# Mutating a nanobody against Drosophila Obp56b

An asparagine stood out among the largely nonpolar residues of the modelled site on Obp56b, a Drosophila odorant-binding protein, where it offered hydrogen bonds to the backbone of a nanobody. All structures and binding outcomes described here were computed, and none was tested by experiment.

Target sequence: MKVQVFLLLLVLGVSMAQTPAELAAYKEKQQACVKELKISDAEAAQLTTDKEVPSPTAAGKCYYNCLYKQLGLVGADDKPNNQAIMKYTQARFSKAPMDKIKAELAACAVGNAKFENKCEFMHGFEQCMSKALKA

Starting nanobody: EVQLVESGGGLVQAGGSLRLSCAASGFTVSSSVMGWYRQAPGKQRVVVASIFPGGRLKYANSVKGRFTISRDNAKNTVYLQMNSLKPEDTAVYYCARFDLDENLFAVSWGQGTQVTVSS

Computed backbone of the complex, before any changes:
């Protein structure tokens, strides 16, 4: 059972705003990863608000790998659900056109393909996406 | 089933040129993101150029203006034209394929071709 649809439901309302229940569910997944990885409060505050982390810890680098699994964007076998990832990215960067989202997903995956370690890959991938799509 | 075969590497003097080719089979190069990566001894493999299905090109800053990525859809082949070569360009060069519609995080690699730039 995956929660990827809850983010799409958050943006399918009359406005682009998320419902309080859907936001709480998302924040619960974020906090589950912070707790599991034992990420400090200071680093967690930056990660959960998509802020730059200048000197990420090893635990902090694993945050997005954990979060993507918690959200069902990546399966237990580490295979991505590309469609779910696109929809999640659109919800996070709602002012970015879908063509730009697709292009930057590809560019950021290409730029971080050097990393065989999934925490390093996902950290670099998300940092790349945030930099490219930040409104 | 997916195969990438690089060719065109060799020894060249600084200031010289080489053209790398990546013959692809098992997929259509025009529908994939294709890239050239290089790995110098003791270093991580890094992207130097990429070409996207819509024709968008991206280059590492270190090769901009000197390297050109292109593709020939009829031959299902991707090229890297390398001009004004420097000793720092010495590396094994790899062709890579990404399929945005199948697995965003997986990459297929070729076997690599050695480029050596002598001073």
């Amino acid at each position: 059972m995956k929660v990827q649809v809850f983010l799409l439901l958050l943006v399918l309302g009359v406005s682009m705003a998320q419902t309080p229940a859907e936001l709480a569910a998302y924040k619960e997944k974020q906090q589950a990863c912070v707790k599991e990885l034992k990420i400090s409060d200071a680093e967690a505050a930056q990660l959960t608000t998509d802020k730059e982390v200048p000197s990420p810890t090893a635990a902090g680098k694993c945050y997005y790998n954990c979060l993507y699994k918690q959200l069902g964007l990546v399966g237990a076998d580490d295979k991505p659900n590309n469609q779910a990832i696109m929809k999640y990215t659109q919800a996070r960067f709602s002012k970015a056109p879908m063509d730009k989202i697709k292009a930057e997903l590809a560019a950021c995956a290409v730029g971080n393909a050097k990393f065989e370690n999934k925490c390093e890959f996902m950290h670099g991938f998300e940092q790349c996406m945030s930099k490219a799509l930040k409104a | 089933e997916v195969q990438l075969v690089e060719s065109g590497g060799g020894l060249v003097q600084a200031g010289g040129s080489l053209r790398l080719s990546c013959a692809a089979s098992g997929f259509t190069v025009s529908s994939s993101v294709m890239g050239w990566y290089r790995q110098a001894p003791g270093k991580q493999r890094v992207v130097v150029a990429s070409i996207f299905p819509g024709g968008r090109l991206k280059y590492a800053n270190s090769v901009k203006g000197r390297f050109t990525i292109s593709r020939d859809n009829a031959k299902n082949t991707v090229y890297l034209q390398m001009n004004s070569l420097k000793p720092e360009d010495t590396a094994v060069y790899y062709c890579a394929r990404f399929d945005l519609d199948e697995n965003l995080f997986a990459v297929s690699w070729g076997q690599g071709t050695q480029v050596t730039v002598s001073s």

Residues were numbered sequentially along each chain, not by an antibody scheme. The target's asparagine, Asn82, met the binder's CDR3 loop. CDR2 lay against the target helix bearing Ala106 and Ala107, and the binder's framework residues Tyr37 and Val47 touched target Val110.

## F98L, D99N, L100P and A106G

In CDR3, Phe98 touched target Val110 and Ala113, while Leu100 touched target Ala106 and hydrogen-bonded through its backbone to Asn82. Binder Asp99 and Ala106 had no stable contacts. The mutant was predicted to leave binding about unchanged and was not kept. Leu98 met target Ala109 and Val110, Pro100 preserved the leucine's contacts, and binder Asp101 gained a salt bridge to target Lys102. Gains and losses may have cancelled.

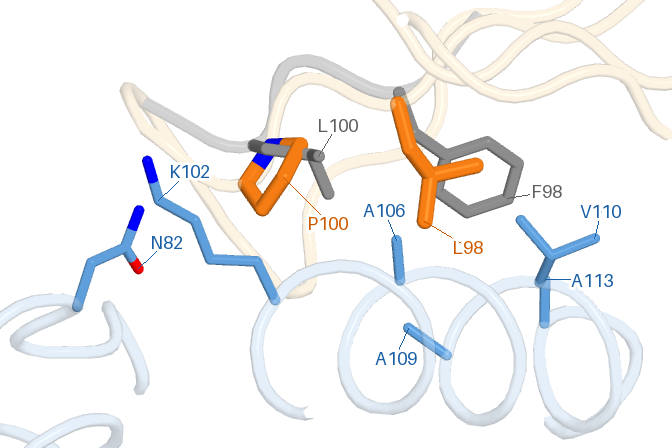
F98L and L100P near target Asn82, Ala106 and Val110, with old side chains gray, new ones orange and target residues blue. Dashes in these pictures mark polar contacts in a single prediction; only those that persist from model to model count as bonds in the text.

## F52K, R56Y, L100W and L104Y

In CDR2, Phe52 rested on target Ala106 and Ala107, and Arg56 formed a salt bridge with target Glu104. Both CDR3 leucines bonded to Asn82, with Leu104 also contacting target Ile85, Leu105, Ala109 and Phe125. These mutations were predicted to impair binding severely. No reliable pose emerged, perhaps because the larger rings did not fit where the leucines had.

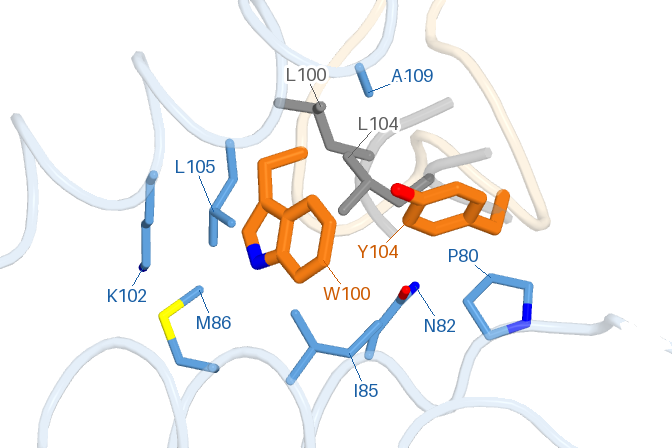
L104Y and L100W with target Asn82, Ile85, Leu105 and Ala109.

## F52I, F98H, D99E and N103S

Binder Phe52 and Phe98 lay along the target's Ala106 to Ala113 stretch, Asn103 touched target Pro80, and Asp99 had no regular partner. A large impairment of binding was predicted. The complex could not be modelled confidently; lost nonpolar packing was a plausible cause, but no single mutation could be blamed.

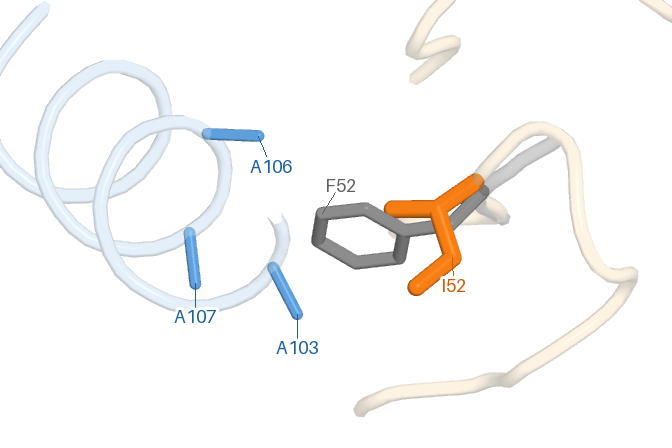
F52I, laid onto the earlier design's pose, with target Ala103, Ala106 and Ala107.

## D99G

Binder Asp99, in CDR3, made no lasting contact with the target. Glycine there was predicted to impair binding. The pose became uncertain, possibly because glycine's flexible backbone loosened the loop.

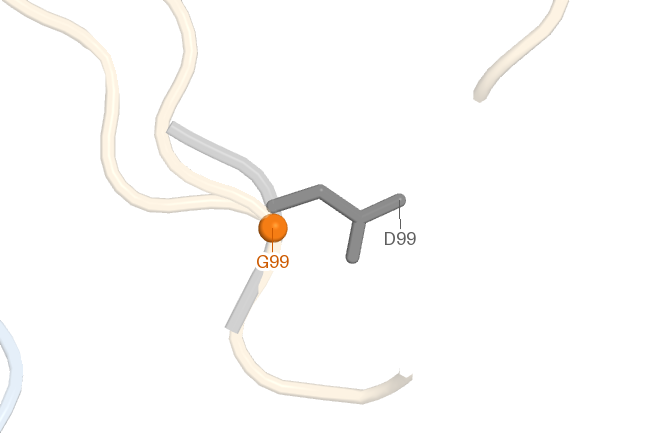
D99G, with no target residue close enough to be drawn.

## P53I, R56V, L100P and D101E

Binder Pro53 had no stable contact, Arg56 paired with target Glu104, Leu100 met target Asn82 and Ala106, and Asp101 only grazed Asn82. This mutant was predicted to improve binding and replaced the starting nanobody as the best design so far. Pro100 and Glu101 both made backbone hydrogen bonds to Asn82, and binder Phe52 now reached target Val110. Ile53 and Val56 had no regular partners, so the salt bridge was dispensable here. Proline may have stiffened CDR3 in a suitable shape, although its contribution was not isolated.

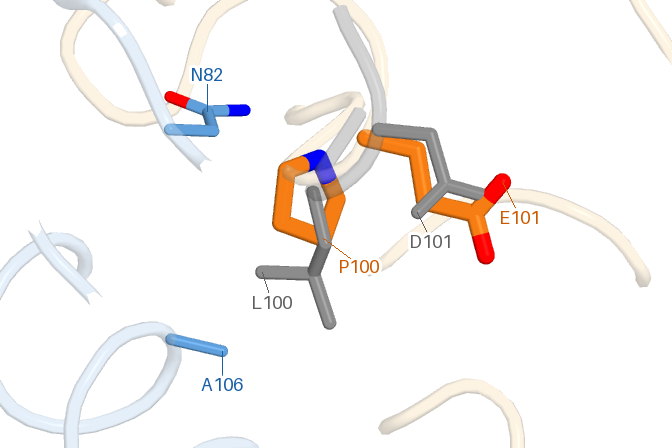
L100P and D101E beside target Asn82 and Ala106.

## F52M, P100S, N103L and F105I

In CDR3, Phe105 sat among target Pro80, Ile85, Phe121, Met122 and Phe125, Asn103 touched Pro80, and Pro100 bonded to Asn82. Binder Phe52 covered target Ala106, Ala107 and Val110. Replacing all four was predicted to impair binding greatly. No dependable pose remained, which could reflect the loss of two aromatic rings, a looser loop, or both.

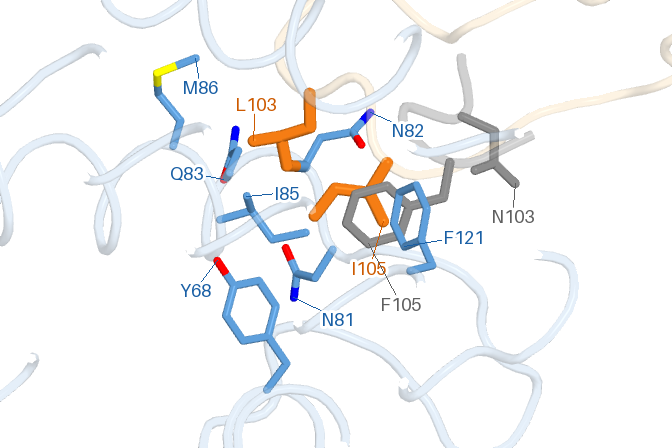
F105I and N103L with target Asn82, Ile85 and Phe121.

## V56R, F98V, P100L and A106G

Binder Val56 and Ala106 lacked stable contacts, whereas Phe98 touched target Val110 and Ala113 and Pro100 bonded to Asn82. Predicted binding was sharply impaired, and the model settled on no clear pose. Since two mutations restored starting residues, suspicion fell on F98V and A106G, without separating them.

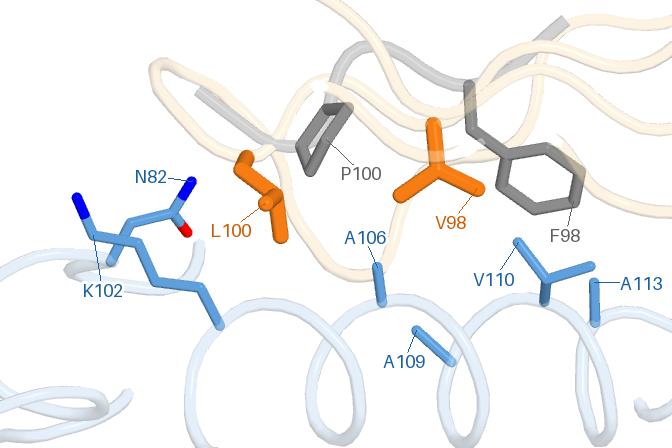
P100L and F98V with target Asn82, Ala106, Val110 and Ala113.

## F105V

Binder Phe105 occupied the nonpolar patch around target Phe121, Met122 and Phe125. Valine alone was predicted to impair binding severely. The nanobody could no longer be placed reliably, suggesting that a short hydrophobic side chain could not span the surface covered by the ring.

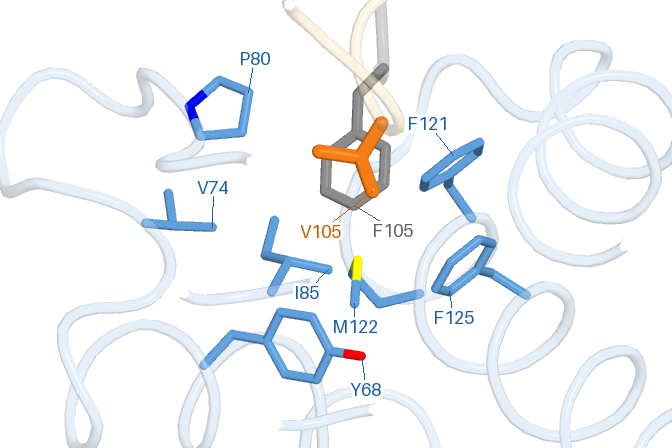
F105V with target Pro80, Ile85, Phe121, Met122 and Phe125.

## I53R, G54D, F98I and P100L

Ile53 and Gly54 in CDR2 had no regular partners; binder Phe98 met target Val110 and Ala113, and Pro100 met Asn82. Together, the mutations were predicted to impair binding. The new charged residues found no partners, Ile98 touched target Ala109 and Val110, and Leu100 kept the backbone bond while touching target Ala106. Despite some added packing elsewhere, binder Glu101, Phe52 and Leu104 lost target Asn82, Val110 and Ile85, respectively, hinting at a less favorable seating.

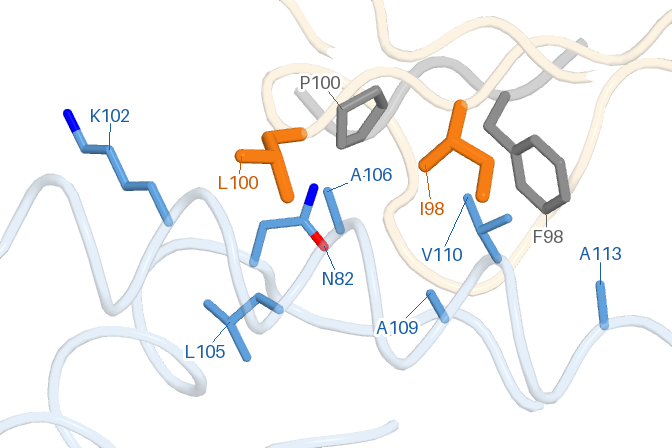
F98I and P100L with target Asn82, Ala106, Ala109 and Val110.

## D99N

Binder Asp99, still without a stable target contact, was exchanged for its neutral amide counterpart. The mutation was predicted to improve binding and was carried into the best design so far. Asn99 made no stable contact either, so contacts did not explain the gain. Removing the charge without adding glycine's flexibility may have suited the loop.

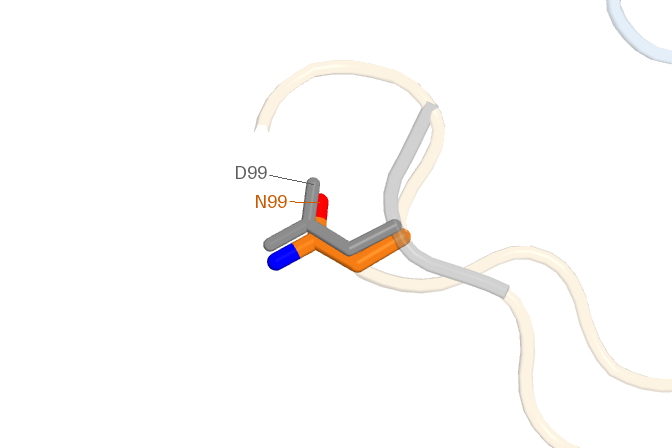
D99N, with no target residue near enough to appear.

## L104V

Binder Leu104 lay against target Ile85 and Leu105, with its backbone bonded to Asn82. Shortening it was predicted to impair binding greatly. Val104 kept that bond, and binder Glu102 added another, but the valine packed only against Asn82. Hydrogen bonding apparently could not make up for the lost reach into the nonpolar surface.

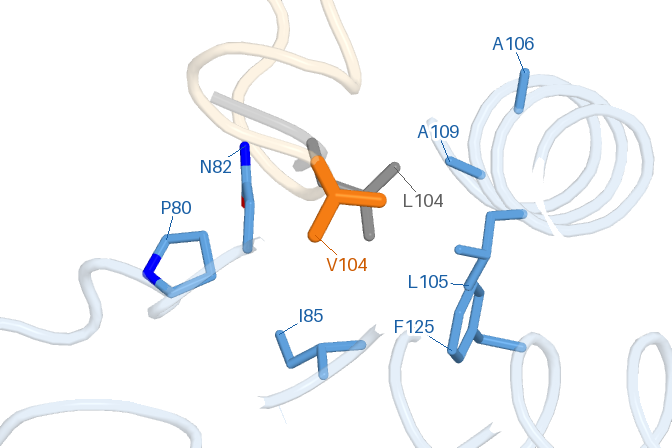
L104V with target Asn82, Ile85, Leu105 and Phe125.

## A106G

The binder's own Ala106, in CDR3, had no persistent target contact. Removing its methyl group was predicted to impair binding. Gly106 likewise had no partner, while binder Pro100 lost packing against the target's Ala106. As at position 99, glycine may have made the loop too mobile, and it may also have masked gains in the first mutant.

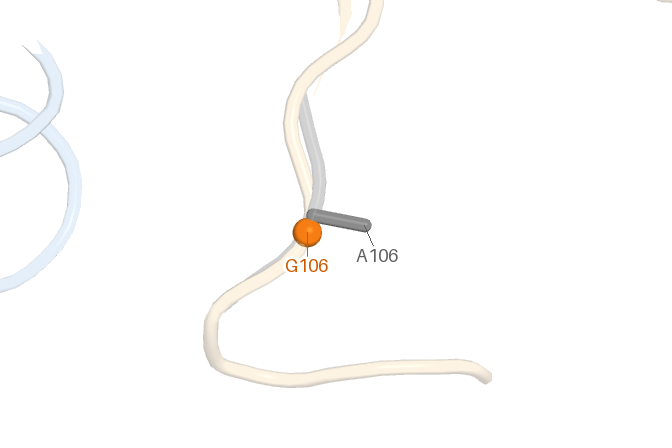
Binder A106G, with no target residue within drawing range.

## I53D, V56R, F98V and N103D

Binder Ile53 and Val56 made no stable contacts, Phe98 touched target Val110 and Ala113, and Asn103 touched target Pro80. The prediction was for heavily impaired binding. Without a trustworthy pose the cause remained open, although both mutants containing Val98 had now fared poorly.

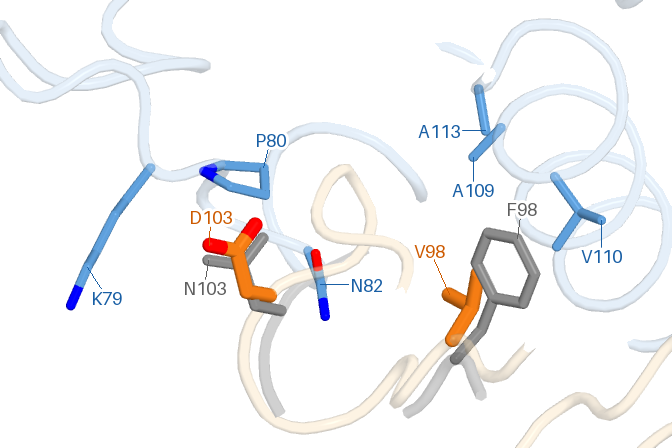
F98V and N103D with target Lys79, Pro80, Val110 and Ala113.

## F98I

Binder Phe98, resting on target Val110 and Ala113, was next mutated alone. Isoleucine was predicted to impair binding. It retained only Val110, which binder Val47 also contacted. Binder Pro100 lost target Ala106, and Leu104 traded target Ile85 for Ala109. Branching next to the backbone, a feature shared with valine, may have displaced CDR3.

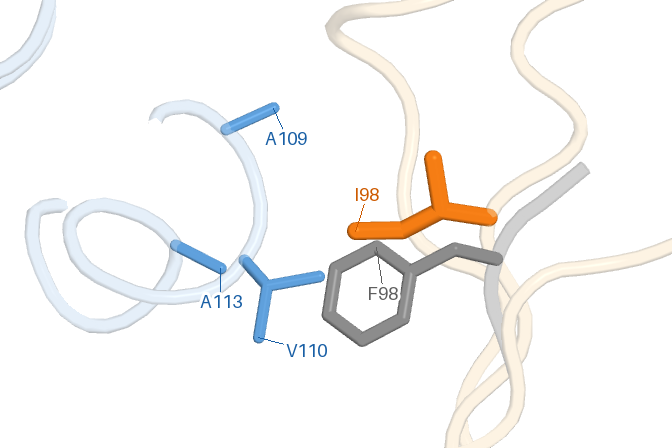
F98I beside target Ala109, Val110 and Ala113.

## F105R

The ring of binder Phe105 contacted target Pro80, Ile85, Phe121, Met122 and Phe125. With arginine in its place, predicted binding was severely impaired. Arg105 hydrogen-bonded to the backbone of target Glu116 and lay against Lys118 and Phe121. Binder Leu104 took over part of the vacated patch but lost target Ile85 and its bond to Asn82. The charged group probably favored the polar edge over the hydrophobic center.

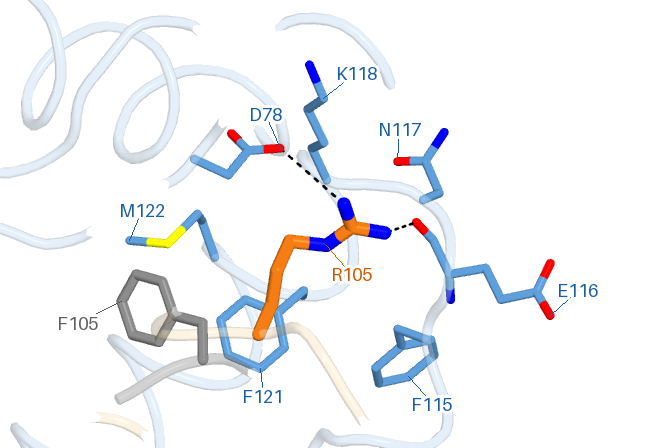
F105R with target Glu116, Lys118, Phe121 and Met122.

## F98L

Binder Phe98, in contact with target Val110 and Ala113, was changed to leucine. This was predicted to improve binding, and the mutant became the best design so far. Leu98 and binder Val47 both touched Val110, while Pro100 gained target Ala109 and Glu101 gained target Lys102, although Phe105 gave up target Ile85 and Phe125. Because isoleucine had made the same direct contact, the difference probably lay in shape: leucine branches farther from the backbone and may have let its neighbors settle closer.

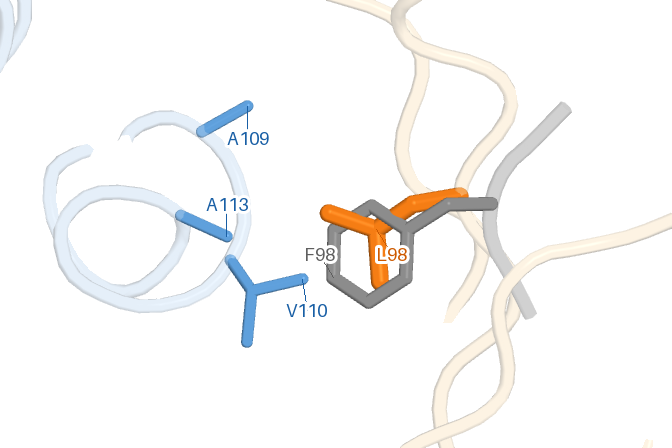
F98L beside target Ala109, Val110 and Ala113.

## F52W, L98W, N103H and F105D

Binder Phe52 and Leu98 shared target Val110, Asn103 touched target Pro80, and Phe105 met target Val74, Pro80, Lys118, Phe121 and Met122. The combination was predicted to impair binding drastically. No credible pose was found. A carboxylate in the nonpolar patch was a likely liability, and the tryptophans may have added crowding.

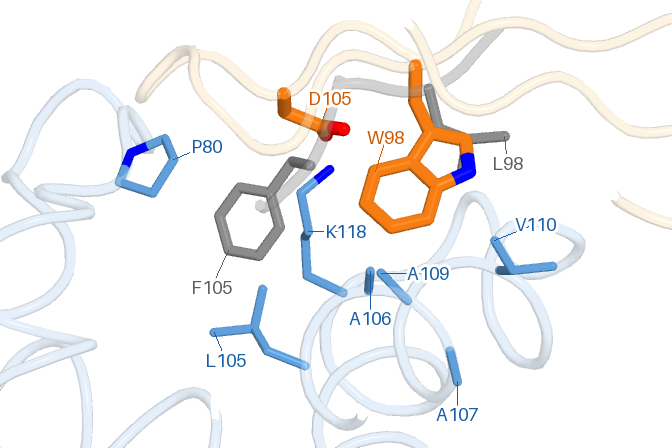
F105D and L98W, laid onto the earlier design's pose, with target Pro80, Val110 and Lys118.

## The design carrying P53I, R56V, F98L, D99N, L100P and D101E

The best design overall carried these six mutations. Its interface was modelled with confidence, and its predicted binding was far better than that of the starting nanobody.

Final sequence: EVQLVESGGGLVQAGGSLRLSCAASGFTVSSSVMGWYRQAPGKQRVVVASIFIGGVLKYANSVKGRFTISRDNAKNTVYLQMNSLKPEDTAVYYCARLNPEENLFAVSWGQGTQVTVSS

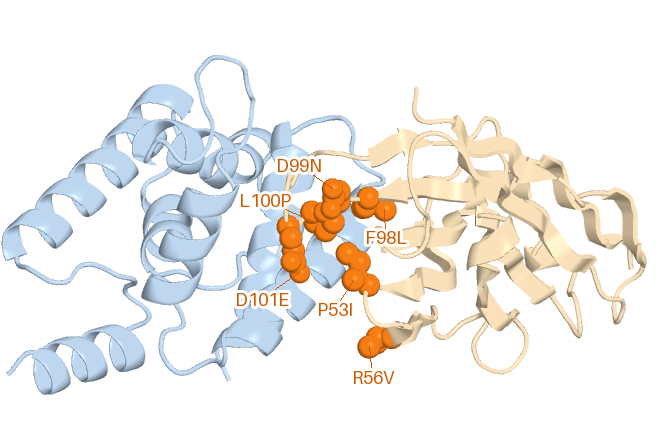
The whole final complex, with the target pale blue, the binder pale orange and side chains that differ from the start as orange spheres.

The predictions favored a binder that presented its CDR3 backbone to target Asn82, through positions 100, 101 and 104, and surrounded those bonds with nonpolar packing. They favored leucine at binder position 104, long enough to reach target Leu105 and Phe125, and phenylalanine at 105, against target Pro80, Phe121 and Met122. Around target Val110, leucine was the best residue tried at binder position 98, supported by Phe52, Val47 and a hydrogen bond from Tyr37 to the target backbone. Neutral asparagine was preferred at binder position 99, whereas Pro100 and Glu101 were favored only as part of a group.

The predictions disfavored shortening the binder's side chain at 104, placing a small or charged residue at 105, using isoleucine and probably valine at 98, and introducing glycine at 99 or 106, even though neither of those two positions made stable contact with the target.